The target is an acetyltransferase, or possibly a single domain of one. Its binding site consists mostly of loops, with two short stretches of strand, and presents a broad nonpolar surface with aspartates to one side.

Target sequence: MDATVGLFPPFTSDFGRSIRFGRNVFINSGCRFQDQGGLTIGDGALIGHNTVIATLNHAMDPARRADLEPAPVVIGKDVWIGSNSTVTPGVTIGDGAVIGAGSVVTRDIPAGTAAVGSPARVVREVLPG

Starting binder, a nanobody of 123 residues: EVQLVESGGGLVKPGGSLRLSCAASGFPFSFFLMAWFRQAPGKEREFVSAIMLSGSTKYARSVKGRFTISRDNAKNSLYLQMNSLRAEDTAVYYCAAIVFIFTSRSVTFIYYWGQGTLVTVSS

Folding the sequences together gives this model.
């Protein structure tokens, strides 16, 4: 793990198996990352307290509900995720995006935008254009 | 208390250069998005440049290639190197720190502003 990555305990994950960290990443305490489906966290990302990232889905077919399907998550560079947020499998959060606290991110978030809510919806651009 | 103090403005001829500085205190500088904005007389404040935690930079189209933003986290300082200055660059330049306030339903962006430093480009 790069020396520029700050992790604050308690932290729960399969950490070290399938997480790729960029430089200058900060992950606050209480985060839980399910990384078996693949997780990339870009340079300069800030992830707030108690954030959950999931990368495995159960199959949609009820007869196969016990099967786990990998769906990687990509957190772009300079992404800021507010505390108590959830990122669901298969989501890409674009570079420079900001996620409001308590959000549930179920779809990709465009780069440079701010999104809030459960499910998270884009509400504005982070920097004026 | 958050403080941002700009310096380095002045009168310069077209084609000249200036370097602006912003001394920051009262917050953990290295964890903040820092930016320069400017305001010409009679106009709205406009974005000039930003520098992210990763070191990635963004520039307004009108200054790209002429201005360079940088930061020194050890000195809590933000810089703007301005080259090839033009009359239209005349403005008060503001240092800004952008803070994201998270609630259960919103993200609020709060800008902390310096007092500004005047740059005048005149032949």

Numbering is sequential along each chain and follows no antibody scheme. All structures and effects on binding are computed, and none has been tested by experiment.

All three binding loops take part at the start. In CDR3, Phe100, Phe102, Val107 and Phe109 cover the surface around target Trp80, Val98 and Val126. In CDR2, Ser54 hydrogen-bonds to target Asp78. In CDR1, Phe31 meets target Phe26, while Leu33 joins framework Phe37 and Phe47 against target Leu127 and Pro128. Each variant is compared with the parent, the best design so far.

## Variant 1: Lys58Val + Ser106Glu + Val107Lys

Applied to the starting binder, Lys58Val + Ser106Glu + Val107Lys is predicted to be detrimental to binding. Val107 rests on target Val98 and Val116, whereas the other two residues only graze the target. A charge among those valines is a plausible cost, but the variant has no reliable modelled pose to check. The parent stays.

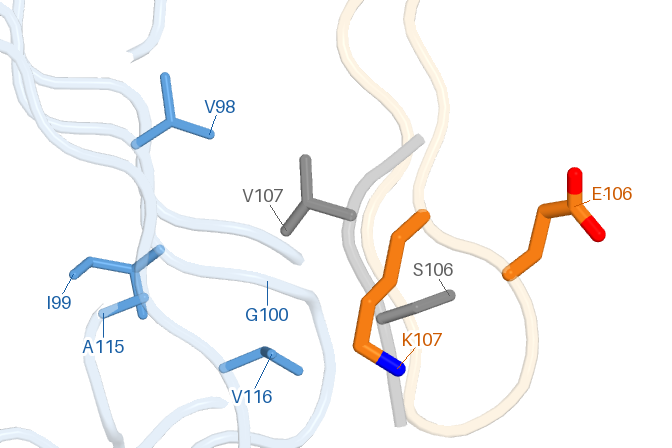
Val107Lys and Ser106Glu near target Val98 and Val116, with old side chains in gray, new ones in orange and target residues in blue. Each close-up shows one of several predicted models, with close polar atoms joined by dashes; the text follows the consensus of the predictions, so the two can differ.

## Variant 2: Phe100Ser

With Phe100Ser, predicted affinity worsens. The parent's ring lies against target Trp80, Val98 and Val126. Small, polar serine probably suits this greasy patch poorly, although the variant cannot be placed with confidence. Phe100 is kept.

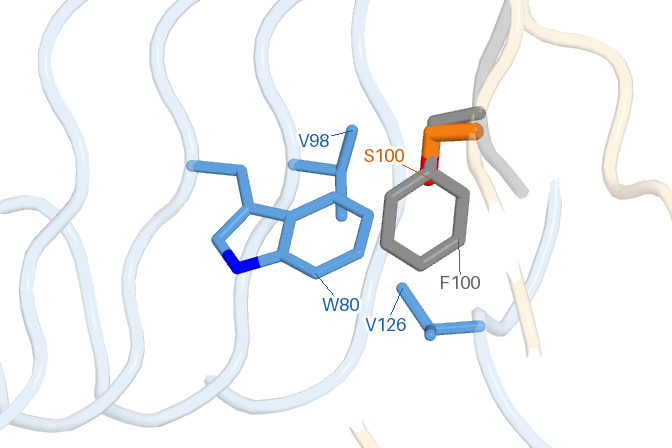
Phe100Ser beside target Trp80, Val98 and Val126.

## Variant 3: Leu53Arg + Val99Trp

Through Leu53Arg + Val99Trp, modelled affinity rises sharply. Arg53 keeps leucine's contact with target Leu46 and adds hydrogen bonds to the backbone of target Asn24 and Gly44, while its own backbone bonds to Asp78. Arginine suits such a spot because its stem can pack while its tip donates hydrogen bonds. Binder Phe31 also gains target Leu46, and Lys58 gains Leu127. Neither residue at position 99 makes steady contact, but the two mutations are not tested apart. Both carry forward.

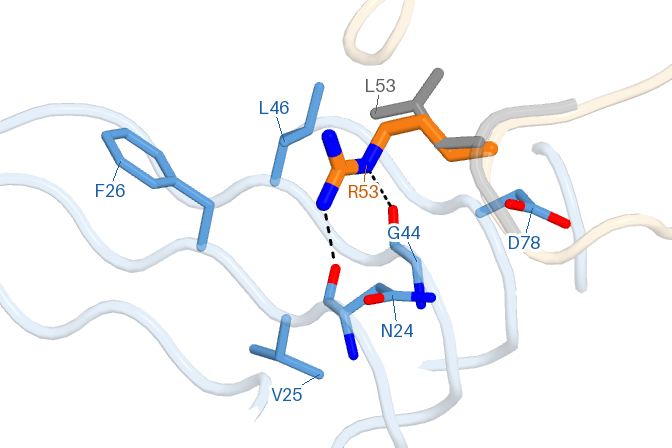
Leu53Arg among target Asn24, Gly44, Leu46 and Asp78.

## Variant 4: Phe31Ile + Ser54Met

Relative to the parent, Phe31Ile + Ser54Met is expected to bind far worse. Phe31 sits on target Phe26 and Leu46, while Ser54 touches target Asp43 and bonds to Asp78 through both backbone and hydroxyl. Losing either ring or hydroxyl could matter, and no dependable pose emerges to say which. Both mutations are dropped.

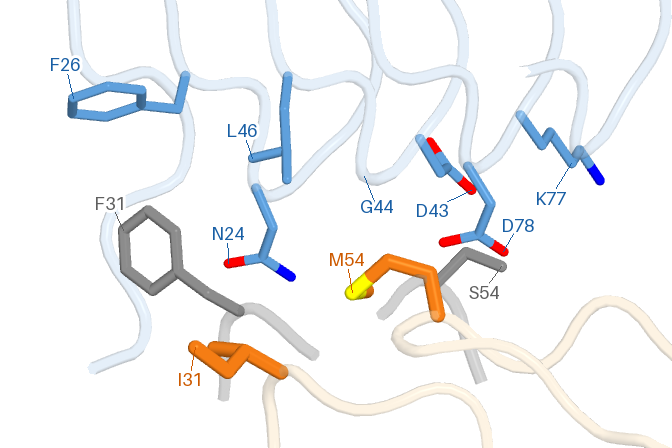
Ser54Met and Phe31Ile with target Phe26, Asp43, Leu46 and Asp78.

## Variant 5: Phe102Met + Ser106Lys

In the models, Phe102Met + Ser106Lys seems to help binding. Met102 retains contact with target Trp80, Gly82, Val98 and Gly100 but gives up Ala101. Position 106 only brushes target Val116, before and after. Flexible methionine may fit more easily than a rigid ring, though the contacts do not explain the gain. This becomes the parent.

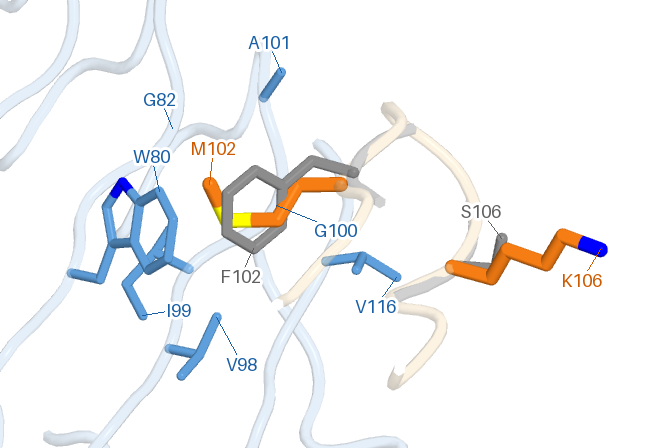
Phe102Met and Ser106Lys near target Trp80, Gly82, Val98 and Val116.

## Variant 6: Lys58Arg + Met102Asp + Thr103Asp

The predicted binding outcome for Lys58Arg + Met102Asp + Thr103Asp is a large loss. Arg58 touches target Leu127 as lysine does, but Asp102 loses methionine's packing and Asp103 has no steady partner. Binder Phe100 also leaves target Val126, and Val107 leaves Val98. Carboxylates are costly to strip of water, which may loosen CDR3 from this nonpolar surface. The parent stands.

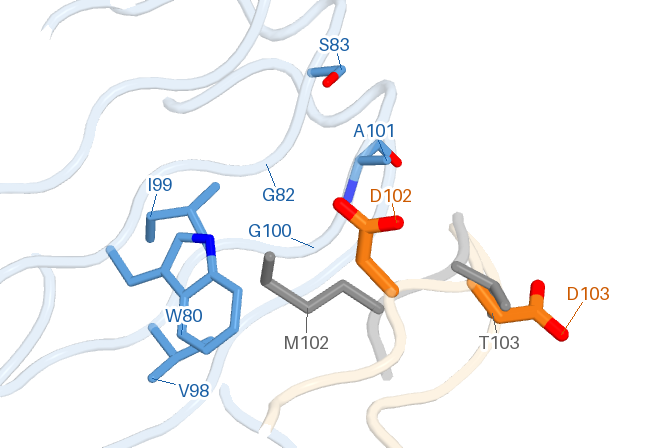
Met102Asp and Thr103Asp facing target Trp80, Gly82, Val98 and Ala101.

## Variant 7: Val107Gly + Phe109Leu

Applied to the parent, Val107Gly + Phe109Leu is predicted to weaken binding. Leu109 still reaches target Arg124 and Val126, but glycine has no side chain to replace valine against target Val98 and Ala114. Binder Phe100 and Met102 shift their contacts too. Lost packing and a floppier loop may both contribute, and neither mutation is kept.

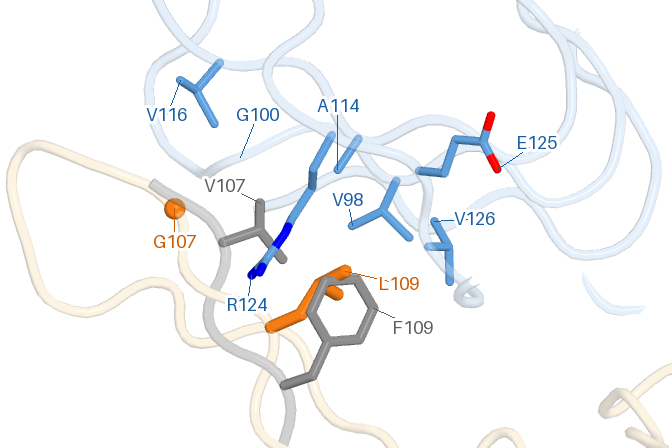
Phe109Leu and Val107Gly with target Val98, Ala114, Arg124 and Val126.

## Variant 8: Ser54Gly + Ser56Asp

With Ser54Gly + Ser56Asp, computed affinity worsens greatly. Gly54 preserves the backbone bond to target Asp78 but loses the hydroxyl bond and the contact with Asp43. Asp56 replaces a lightly touching serine with negative charge near target Asp78 and Asp95. Repulsion probably compounds the lost bond, and the parent is unchanged.

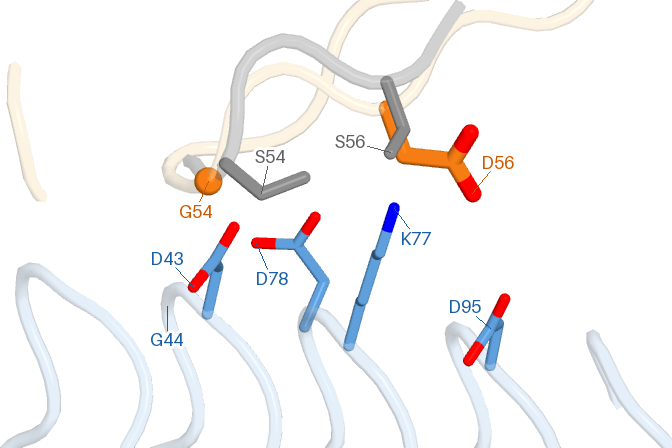
Ser54Gly and Ser56Asp near target Asp43, Asp78 and Asp95.

## Variant 9: Phe31Leu + Trp99Arg

Through Phe31Leu + Trp99Arg, predicted affinity falls. In this parent, Trp99 leans on target Trp80, and Phe31 on target Phe26 and Leu46. Neither replacement holds a steady contact, suggesting that one or both rings supply useful packing. Both rings stay.

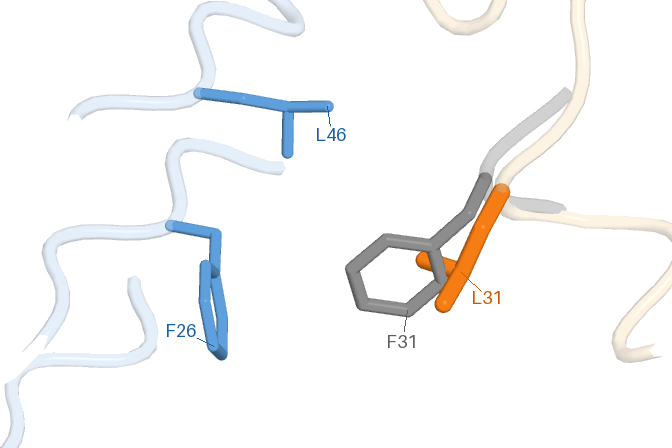
Phe31Leu beside target Phe26 and Leu46.

## Variant 10: Met52Trp

Relative to the parent, Met52Trp is expected to bind better. Methionine lies against target Asp78, whereas the larger indole spans both Asp78 and Leu127. The added packing appears to outweigh the loss of binder Arg53's backbone bond to target Asp78. Trp52 joins the parent.

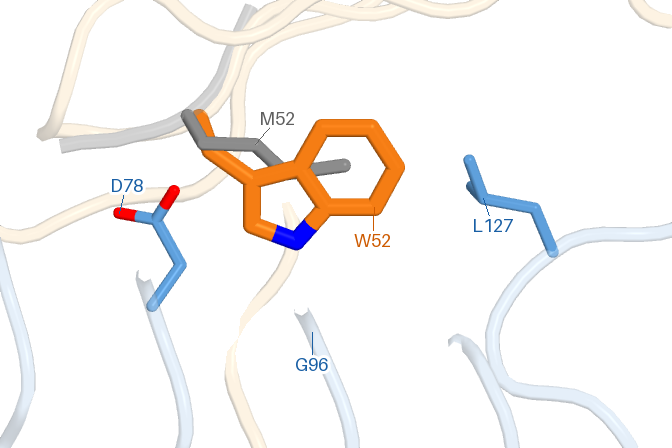
Met52Trp with target Asp78, Gly96 and Leu127.

## Variant 11: Phe100Pro + Thr103Gly + Lys106Ser

As modelled, Phe100Pro + Thr103Gly + Lys106Ser seems to help binding. Pro100 keeps target Trp80 but releases Val98 and Val126. Gly103 maintains threonine's backbone-to-backbone bond with target Ala101, and position 106, serine once more, stays peripheral. Meanwhile binder Val107 gains a backbone bond to target Arg124, and Phe109 reaches Val98. Proline restricts a backbone and glycine frees it, so together they may reshape the loop favorably. All three mutations carry forward.

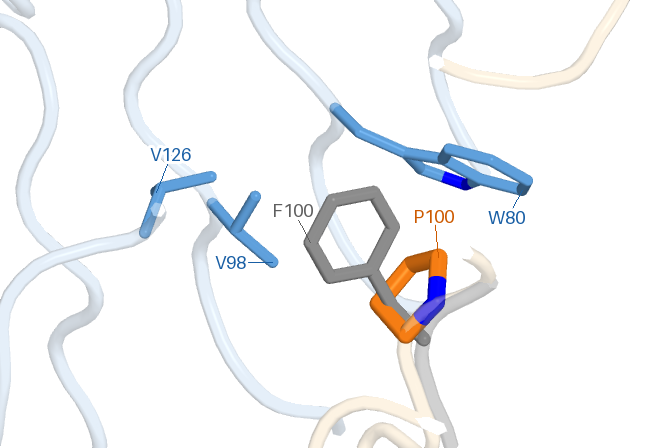
Phe100Pro beside target Trp80, Val98 and Val126.

## Variant 12: Arg53Asn + Val107Ile + Tyr111Leu

Against the parent, the computed binding outcome for Arg53Asn + Val107Ile + Tyr111Leu is a large loss. The shorter Asn53 loses the bonds to target Asn24 and Gly44, and Leu111 loses tyrosine's faint contacts. Ile107 adds target Gly100 and Val116, but among other shifts, binder Phe109 leaves Val98. The missing hydrogen bonds are a plausible cause, though not an isolated one. The parent is retained.

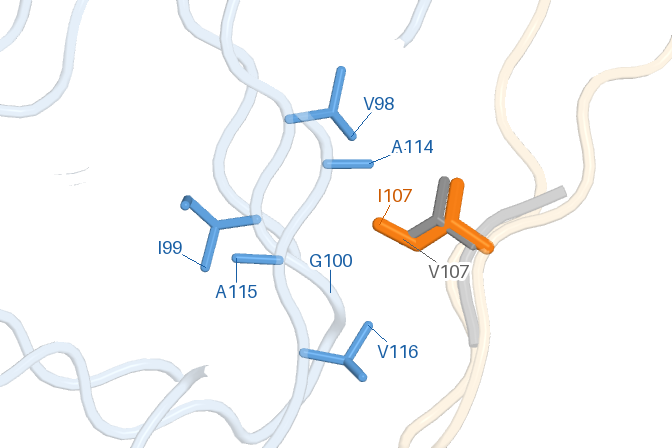
Val107Ile among target Val98, Gly100, Ala114 and Val116.

## Variant 13: Val107Leu + Tyr111Glu

Applied to this binder, Val107Leu + Tyr111Glu is predicted to be detrimental to binding. Leu107 keeps target Val98 and Ala114 but loses the backbone bond to Arg124. Glu111, replacing a marginal tyrosine, forms a salt bridge with that arginine and touches target Pro128, and further packing appears elsewhere. The contacts do not readily explain the loss, although an exposed salt bridge often earns little. The variant is set aside.

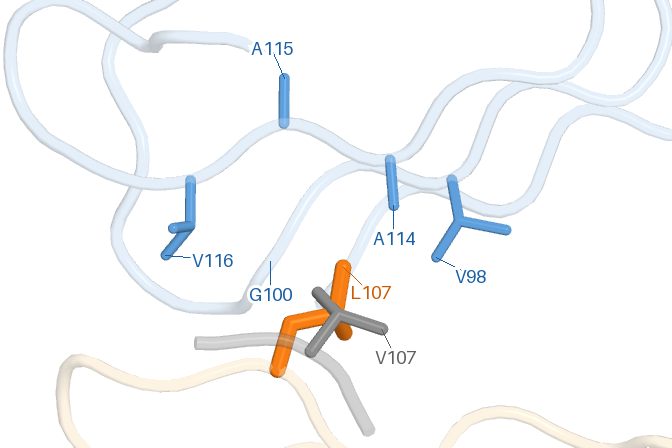
Val107Leu near target Val98, Ala114 and Val116.

## Variant 14: Trp52Lys + Arg53Leu

With Trp52Lys + Arg53Leu, predicted affinity worsens sharply. Target Leu127 loses contact with both binder position 52 and Phe47. Leu53 packs against target Gly44, Leu46 and Trp80 and makes a backbone bond to Asp78, but cannot supply arginine's side-chain hydrogen bonds. Either loss may contribute, so Trp52 and Arg53 both remain of interest, and the parent stays.

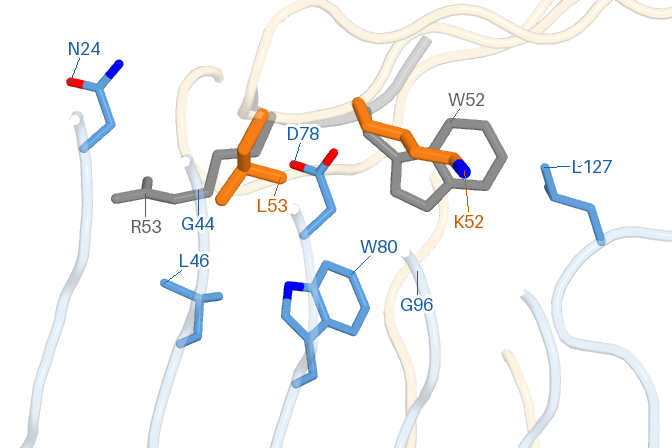
Arg53Leu and Trp52Lys with target Asn24, Gly44, Asp78 and Leu127.

## Variant 15: Leu33Val

Through Leu33Val alone, modelled affinity falls steeply. Leu33 meets target Leu127, and valine, one carbon shorter and branched nearer the backbone, may fail to reach it or may disturb neighboring binder residues. Without a trustworthy pose, both ideas remain inferences. Leu33 is kept.

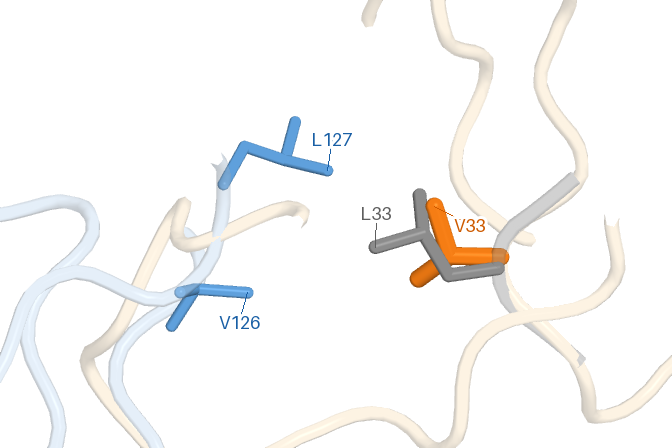
Leu33Val, laid onto the parent's pose, beside target Val126 and Leu127.

## Variant 16: Met102Glu + Val107Phe

Relative to the parent, Met102Glu + Val107Phe is expected to bind worse. Glu102 keeps target Trp80 but trades Gly82 and Val98 for Ala101. Phe107 spreads onto target Ile99 and Gly100 while losing the backbone bond to Arg124. Charge on a nonpolar patch and excess bulk are both plausible costs. Neither mutation is adopted.

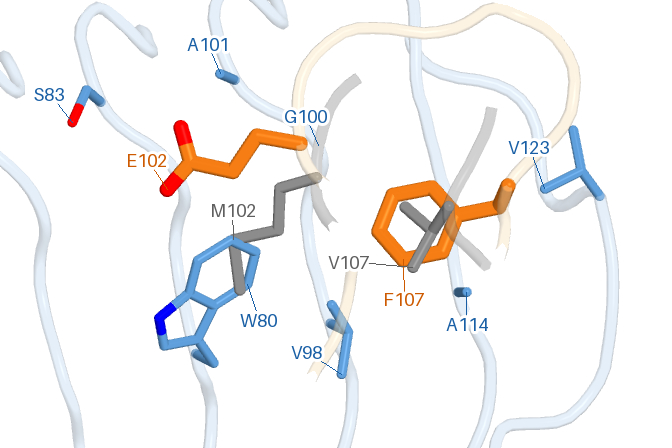
Val107Phe and Met102Glu near target Trp80, Val98, Ala101 and Ala114.

## Variant 17: Trp99Tyr

The predicted binding outcome for Trp99Tyr is essentially a tie with the parent. Tyrosine rests on target Trp80 just as tryptophan does, suggesting that either aromatic ring serves. The parent keeps Trp99.

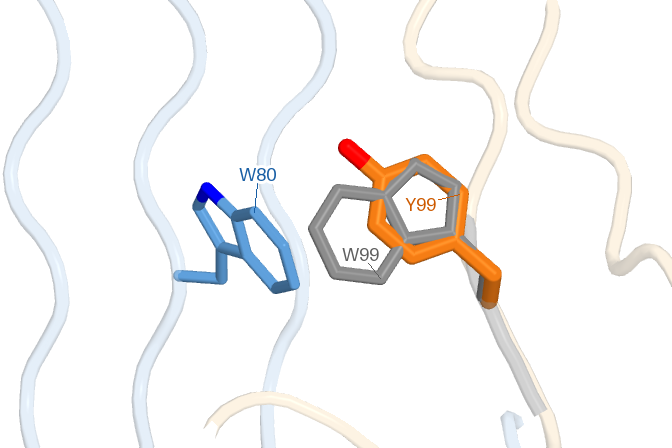
Trp99Tyr beside target Trp80.

## What the target wants

The best design is variant 11, which is predicted to bind far better than the start and has a confidently modelled interface. It carries Met52Trp + Leu53Arg + Val99Trp + Phe100Pro + Phe102Met + Thr103Gly.

Final sequence: EVQLVESGGGLVKPGGSLRLSCAASGFPFSFFLMAWFRQAPGKEREFVSAIWRSGSTKYARSVKGRFTISRDNAKNSLYLQMNSLRAEDTAVYYCAAIWPIMGSRSVTFIYYWGQGTLVTVSS

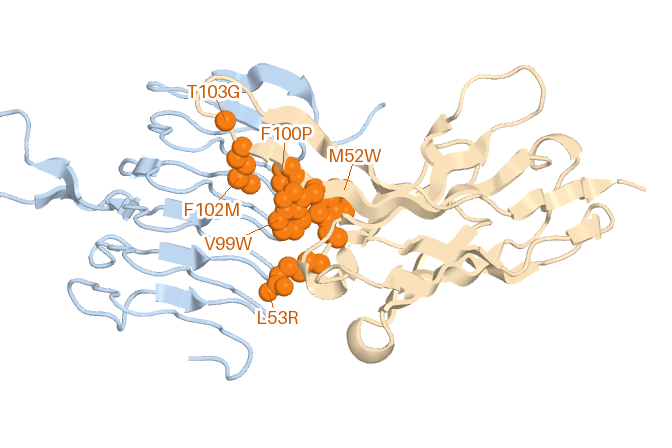
The whole final complex, with the target in pale blue, the binder in pale orange and side chains that differ from the start as orange spheres.

The predictions favor broad nonpolar packing bordered by well-placed hydrogen bonds. Around target Leu127 and Pro128, they favor binder Leu33 and a large aromatic at 52, each supported by a single mutation, alongside Phe37 and Phe47. At the polar edge, they favor a long donor such as Arg53 for the backbone of target Asn24 and Gly44, and the small hydroxyl of Ser54 for Asp78. Nearby, binder Phe31 covers target Phe26 and Leu46.

In CDR3, the favored arrangement sets an aromatic at 99, Pro100 and Met102 against target Trp80, with Val107 and Phe109 on Val98. The backbones of binder Gly103 and Val107 bond to target Ala101 and Arg124, respectively.

The predictions disfavor valine at binder position 33 and serine at 100. Less certainly, because the evidence comes from combined mutations, they also disfavor acidic residues at 56, 102 and 103, loss of the ring at 31, and replacement of Arg53, Ser54 or Val107, even when the substitute touches more of the target.